Client: What is the target, and where is the site?

Consultant: It is HypA, a bacterial hydrogenase maturation factor. The site is a patch of strands with a neighbouring helix. Structures and binding outcomes here are all computer predictions, not laboratory measurements.

Client: The target sequence is MHELPLTKSILEMAIKYAQRTDSRKVVTIVLRLGALRDIKKEWIQHYFNYISKGTIAEDAEILIIPDPIVCRCNDCGKDFEIDRDGYACEEILCPNCSTRNYTLISGTKFQIEGIEVI

The starting minibinder, 66 residues long, is SRRELIRFLERMIRHYRRRGERAVARWLRRLLRRARAGEEVRAFTRYEDEAGNTRQRFFSIRPGDQ

This is the structural model for those sequences.
């Protein structure tokens, strides 16, 4: 589980935010999660519940927004999305020009999109 | 203001529903119901403005606030 430090940093940021706003509890954290990160959302919530015990963020609900895998074709300039399971097709090609010449432009985010406090 | 928060939440709910983000839209609807009921709403969110820039907005509306 290579994403443990990132989950800890989310907790730390949420606590800091609540403290700066004189809030007494973190209720919800909205997290943007890249499809290329090998993390299950159930694992994130479970680990967060464990590390948040005794803090003002204890058991805050984690809501996930996916950050899809998007590539930009270097030959035609069009963007195209591929799903996480990539191997449903033997070969991933630009749908417009069938080249393998493309660059990844999204799919790796791990960041807070929103926080609800009280 | 409470009215500004309500209009912002309505806009963000439409945005996330168009993108198929049901869980986030549901969360925002809960905030909207509380805002309309005159209840406390305290939240931070990121959003994209009309020029495409990422912005952050914090809302702190207490009971009785306009």
């Amino acid at each position: 589980m290579h994403e443990l430090p990132l989950t800890k940093s989310i907790l730390e940021m949420a606590i800091k935010y609540a403290q700066r706003t004189d809030s007494r509890k973190v209720v919800t954290i909205v997290l943007r999660l890249g499809a290329l990160r090998d993390i299950k959302k159930e694992w994130i919530q479970h680990y967060f519940n464990y590390i948040s015990k005794g803090t003002i963020a204890e058991d805050a609900e984690i809501l996930i927004i996916p950050d899809p895998i998007v590539c930009r074709c270097n030959d035609c300039g069009k963007d195209f999305e591929i799903d996480r399971d990539g191997y449903a097709c033997e070969e991933i090609l630009c749908p417009n020009c069938s080249t393998r010449n493309y660059t990844l432009i999204s799919g790796t985010k791990f960041q807070i999109e929103g926080i609800e406090v009280i | 203001s409470r009215r500004e928060l309500i209009r912002f939440l309505e806009r963000m709910i439409r945005h996330y529903r168009r993108r198929g983000e049901r869980a986030v839209a549901r969360w925002l609807r809960r905030l909207l119901r509380r805002a309309r009921a005159g209840e406390e709403v305290r939240a931070f969110t990121r959003y994209e403005d009309e020029a495409g820039n990422t912005r952050q907005r914090f809302f702190s509306i207490r009971p009785g606030d306009q």

How do they meet?

Consultant: The binder's first strand pairs with target E113, I115 and V117. Its second helix covers target T28, V30, L63 and E116, and both its strands reach target Y17.

Client: What does M12Q do?

Consultant: Binder M12, in the first helix, has no lasting contact with the target. The variant is level by the score. Glutamine makes no lasting contact either, so the starting design remains the current lead.

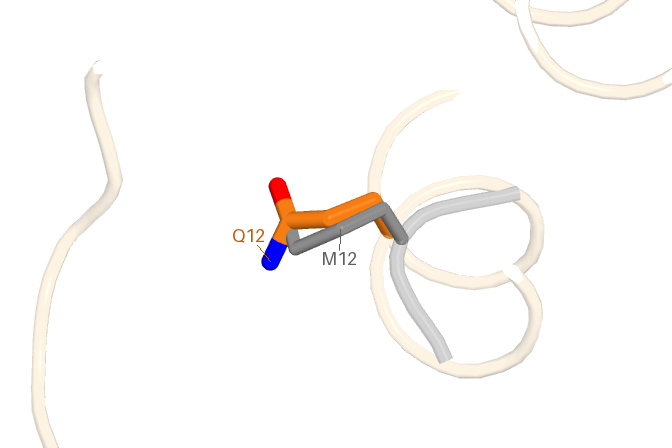
M12Q, with no target residue near enough to draw; close-ups show old side chains gray, new ones orange and target residues blue. Here and below, any dashes link polar atoms that lie close in one sampled model; only those that persist from model to model count as bonds in the text.

Client: And E21D?

Consultant: Binder E21, in a loop, rests against target P66. The score is essentially unchanged, and the change is set aside. The shorter aspartate only grazes target I65 and P66, and binder R42 loses target I118, apparently at little cost.

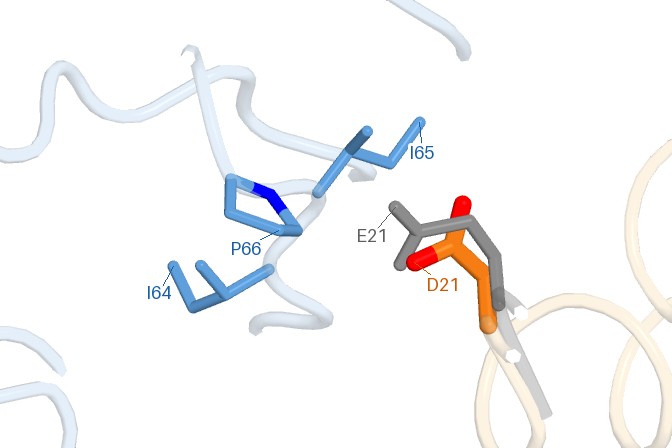
E21D beside target I64, I65 and P66.

Client: What about A43N with R46H?

Consultant: Both lie in the binder's first strand. A43 touches target E116, while R46 pairs with E113 and hydrogen-bonds to the I112 backbone. This variant is inferior by the score. Histidine keeps those links, but asparagine only brushes the target and binder F44 loses target G114. Neither change can be blamed alone.

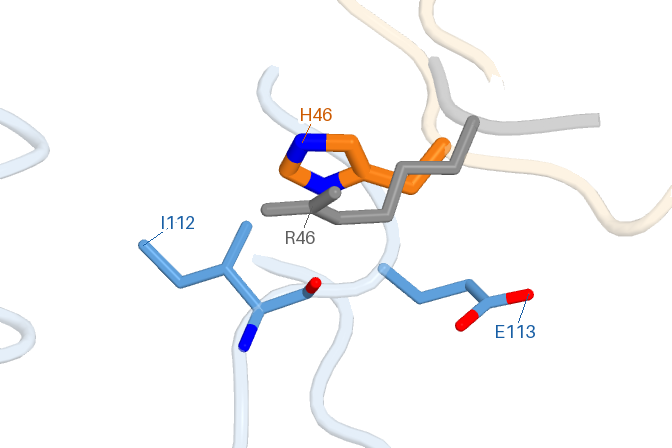
R46H with target I112 and E113.

Client: How do V24A, L31G and F58Y fare together?

Consultant: In the binder's second helix, V24 touches target I65 and L31 touches E116. F58, in its second strand, lies against target Y17 and T21. The variant is expected to be a weaker binder, and its placement is uncertain. Trimming two hydrophobic side chains and introducing glycine may loosen the helix.

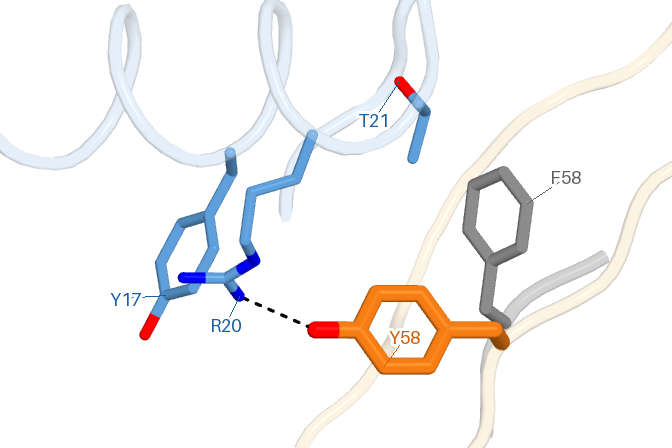
F58Y near target Y17, R20 and T21.

Client: And L31Y, T45H and F58Y?

Consultant: Binder L31 and F58 make the contacts just described, while T45 skims target E113 and G114. The result is far inferior by the score, with no dependable binding arrangement. Tyrosine might crowd position 31, but the three effects cannot be separated.

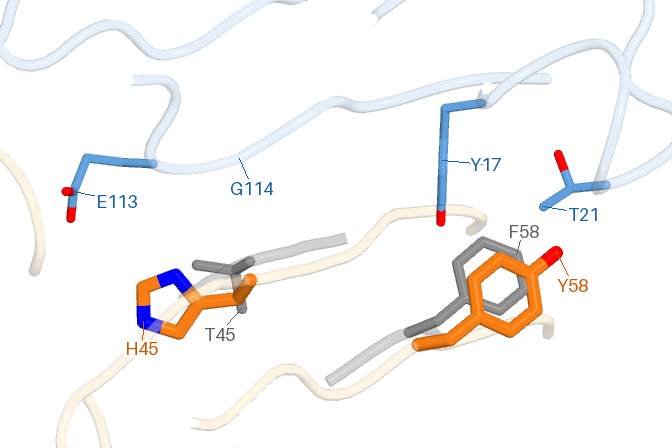
F58Y and T45H with target Y17, T21, E113 and G114.

Client: What happens with R42Y?

Consultant: Binder R42, in the first strand, hydrogen-bonds to target S23 and the T21 backbone, pairs with V117 and leans on I118. The variant is expected to be a much weaker binder. The model cannot place it reliably; a rigid ring probably substitutes poorly for a flexible, charged chain here.

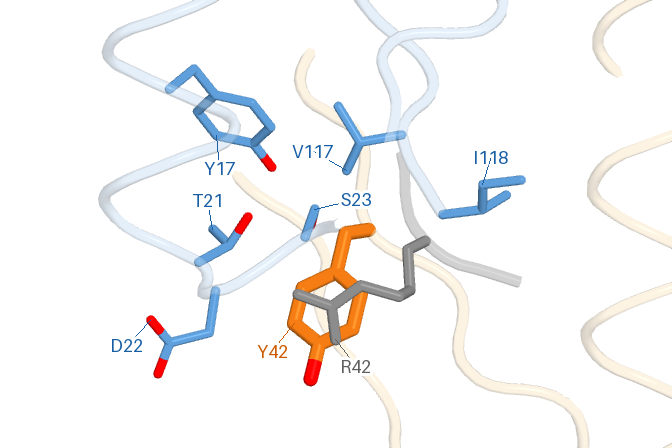
R42Y among target Y17, T21, D22, S23, V117 and I118.

Client: What of L31A with F44G?

Consultant: Binder L31 touches target E116. F44, midway along the first strand, pairs with target I115 and lies against Y17 and G114. By the score, this is far inferior, and the docking is uncertain. Both changes strip hydrophobic surface, and glycine may also destabilize the strand.

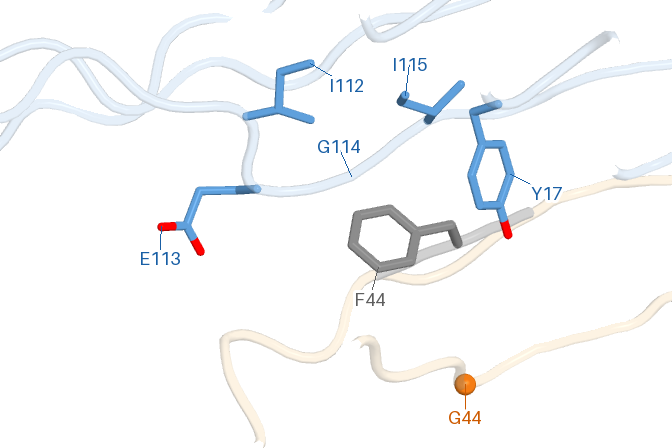
F44G, overlaid on the earlier design's pose, with target Y17 and I112 through I115.

Client: How about R42K with F58S?

Consultant: Binder R42 reaches target T21, S23, V117 and I118, while F58 covers Y17 and T21. The variant is superior by the score and becomes the current lead. Lysine keeps all those partners except T21. Serine hydrogen-bonds to target Y17, as the binder's A43 backbone now does. Removing the ring may let Y17 settle among polar partners, though serine's share is not isolated.

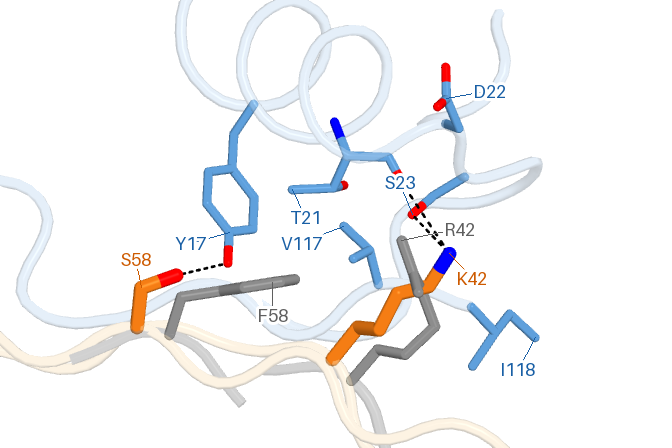
R42K and F58S with target Y17, T21, D22, S23, V117 and I118.

Client: What does K42R do in that setting?

Consultant: Binder K42 bonds to target S23, pairs with V117 and touches I118. The reversal is expected to give a weaker binder. Arginine adds hydrogen bonds to the target's T21 and D22 backbone but loses I118, and binder A43 loses its bond to Y17. Lysine seems to seat the strand better despite making fewer bonds itself.

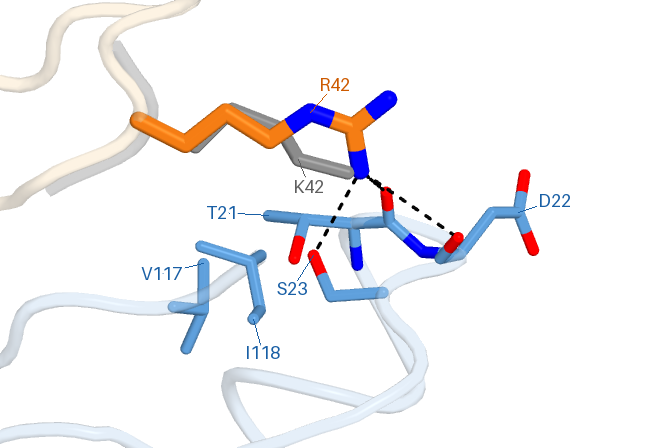
K42R with target T21, D22, S23, V117 and I118.

Client: And K42R together with H15R and N53Q?

Consultant: Binder K42 holds the same partners, while H15 and N53 have no persistent ones. This combination is inferior by the score. R15 and Q53 gain none, arginine 42 again trades target I118 for backbone bonds, and binder R46 loses its bond to target I112. K42R could suffice to explain the decline.

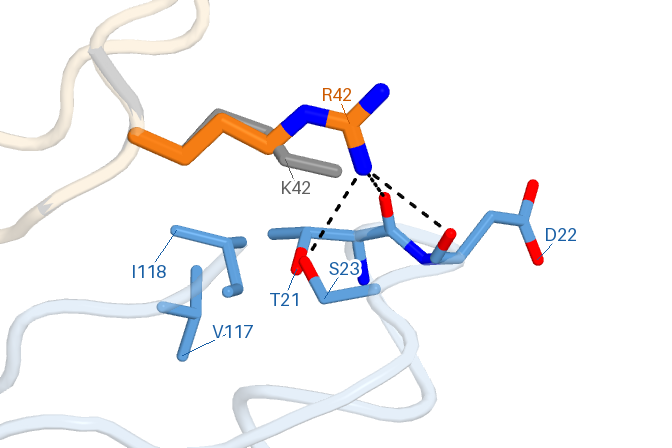
K42R in this variant, beside target T21, D22, S23, V117 and I118.

Client: What about W27L with R46Y?

Consultant: Binder W27, in the second helix, covers target T28, V30, L63 and E116, and hydrogen-bonds to E116. R46 bonds to the target's I112 backbone. A much weaker binder is expected. Leucine retains only T28 and L63, probably being too small to span the patch, and it has no side-chain donor. Tyrosine drops the I112 bond, and binder K42, F44 and S58 also lose contacts.

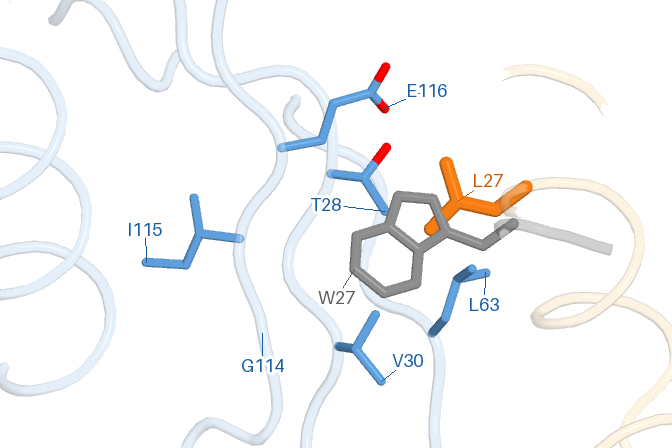
W27L with target T28, V30, L63, G114, I115 and E116.

Client: And R46Y alone?

Consultant: Binder R46 pairs with acidic target E113 and bonds to I112. The variant is inferior by the score. Tyrosine keeps the pairing and touches both residues, but the lost hydrogen bond and positive charge may matter more. The milder decline suggests W27L did additional harm in the previous variant.

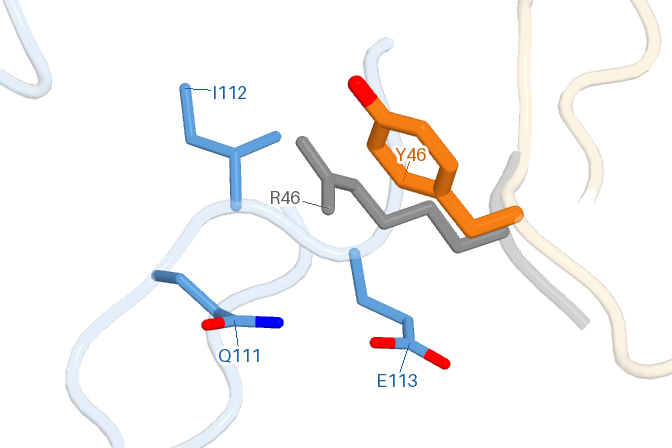
R46Y with target Q111, I112 and E113.

Client: How do R30N, L31E and E40H turn out?

Consultant: Binder R30 forms a salt bridge with target E61, L31 touches E116, and loop residue E40 grazes I118. The score rates this variant far inferior, and no trustworthy complex emerges. Removing the salt bridge while putting a negative charge beside target E116 is a plausible cause.

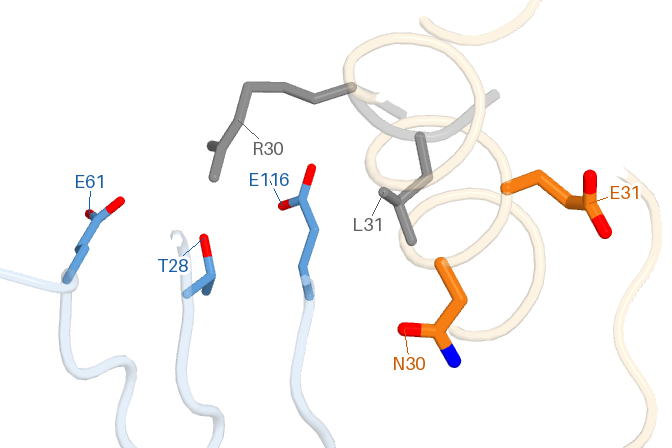
R30N and L31E, overlaid on the earlier design's pose, with target T28, E61 and E116.

Client: What about L31N with F44V?

Consultant: Binder L31 touches target E116, and in the current lead F44 contacts Y17, I112, G114 and I115. This is expected to be a far weaker binder. Asparagine hardly reaches E116, valine keeps only Y17 and I115, and binder K42 loses target I118. Reduced hydrophobic coverage at either position could be responsible.

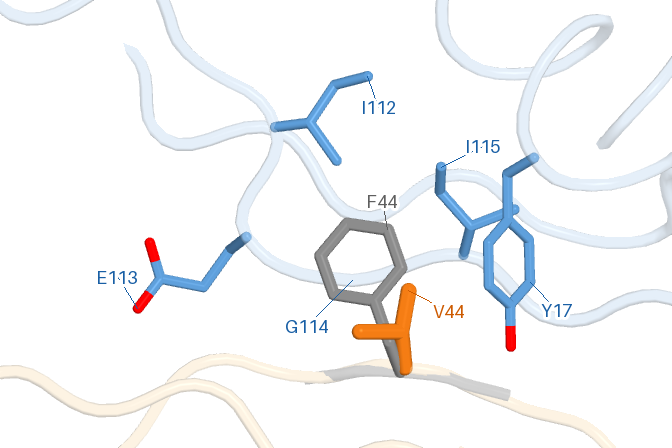
F44V with target Y17 and I112 through I115.

Client: And F44M?

Consultant: Binder F44 spans the space between target Y17 and the I112 to I115 stretch. The variant is expected to be a stronger binder and becomes the current lead. Methionine keeps the backbone bonds and all those contacts except I112. Its flexibility may improve the fit, but the contacts do not explain the gain.

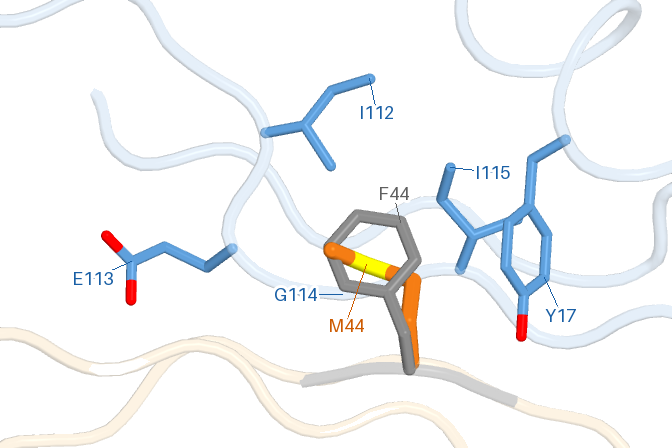
F44M with target Y17 and I112 through I115.

Client: What do E21D, M44W and T45F do together?

Consultant: Binder E21 touches target P66, M44 contacts Y17, G114 and I115, and T45 skims E113 and G114. This variant is far superior by the score and takes over as the current lead. Tryptophan extends the contact to target I112 and E113, though its backbone bond to Y17 goes. D21 and F45 touch only lightly, and binder R19 gains a bond to the target's P66 backbone. The broad ring is a plausible contributor, but it is not isolated.

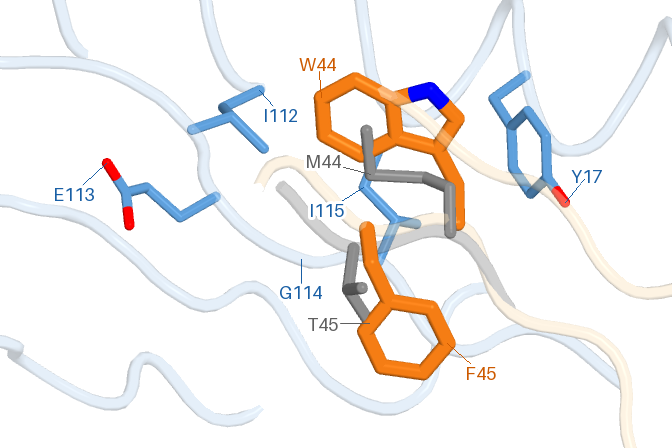
M44W and T45F with target Y17 and I112 through I115.

Client: What about R46F?

Consultant: Binder R46 still pairs with target E113 and bonds to I112. A weaker binder is expected. Phenylalanine touches target M13, I112 and E113 but lacks that side-chain bond, and binder W44 loses target I112, E113 and G114. Binder Y16 gains a bond to target E113, apparently too little to compensate.

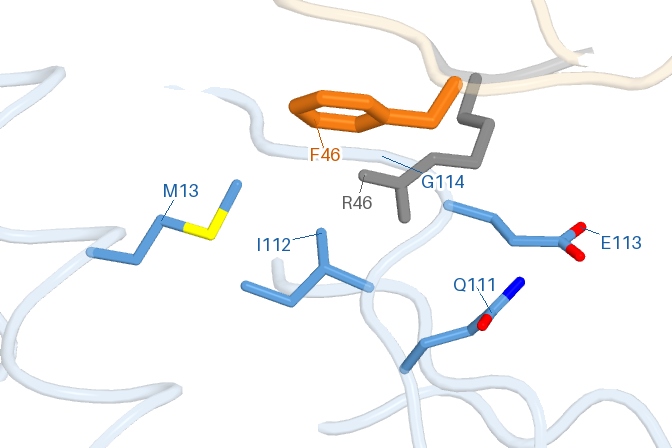
R46F with target M13 and Q111 through G114.

Client: And R19Y, K42M and A43L?

Consultant: Binder R19 bonds to target P66, despite lying near the like-charged R32. K42 bonds to target S23, and the A43 backbone to Y17. By the score, the variant is far inferior. Tyrosine loses steady contact and methionine loses S23 and I118, while leucine keeps the Y17 bond and binder V24 regains target I65. The lost polar links may explain the drop.

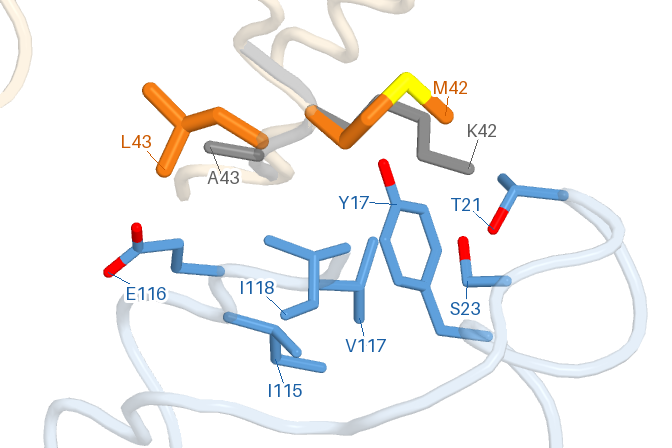
K42M and A43L with target Y17, T21, S23 and I115 through I118.

Client: Which design is best overall?

Consultant: It carries E21D, R42K, F44W, T45F and F58S. It is far superior to the start by the score, with a confidently predicted interface.

Its sequence is SRRELIRFLERMIRHYRRRGDRAVARWLRRLLRRARAGEEVKAWFRYEDEAGNTRQRSFSIRPGDQ

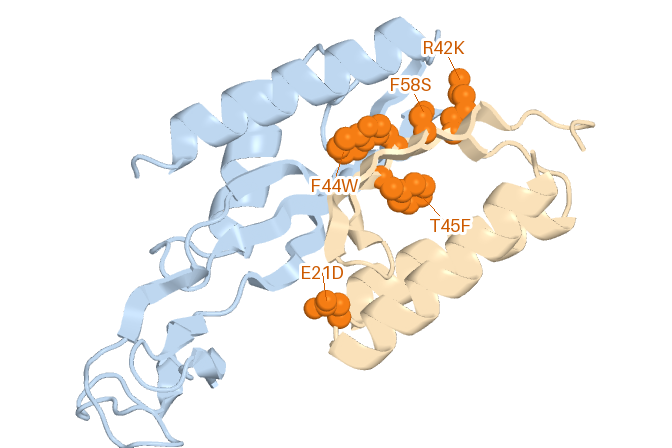
The final complex, target pale blue and binder pale orange, with side chains that differ from the start as orange spheres.

Client: What does this target want from a binder?

Consultant: The predictions favor a strand paired with target E113, I115 and V117. Along it, they prefer lysine at binder 42, reaching target S23 and I118; a large hydrophobic side chain at 44, against Y17; and arginine at 46, bonding to I112. Serine at binder 58 suits target Y17 in this setting.

On the second helix, they favor keeping W27 over target T28, V30 and L63, with L31 and R34 beside target E116. Every variant replacing L31 fares worse, though always with other changes, and R34 is never varied. They argue against tyrosine at binder 42, aromatic replacements at 46 and, less certainly, small side chains at 27 or 44 and negative charge beside target E116.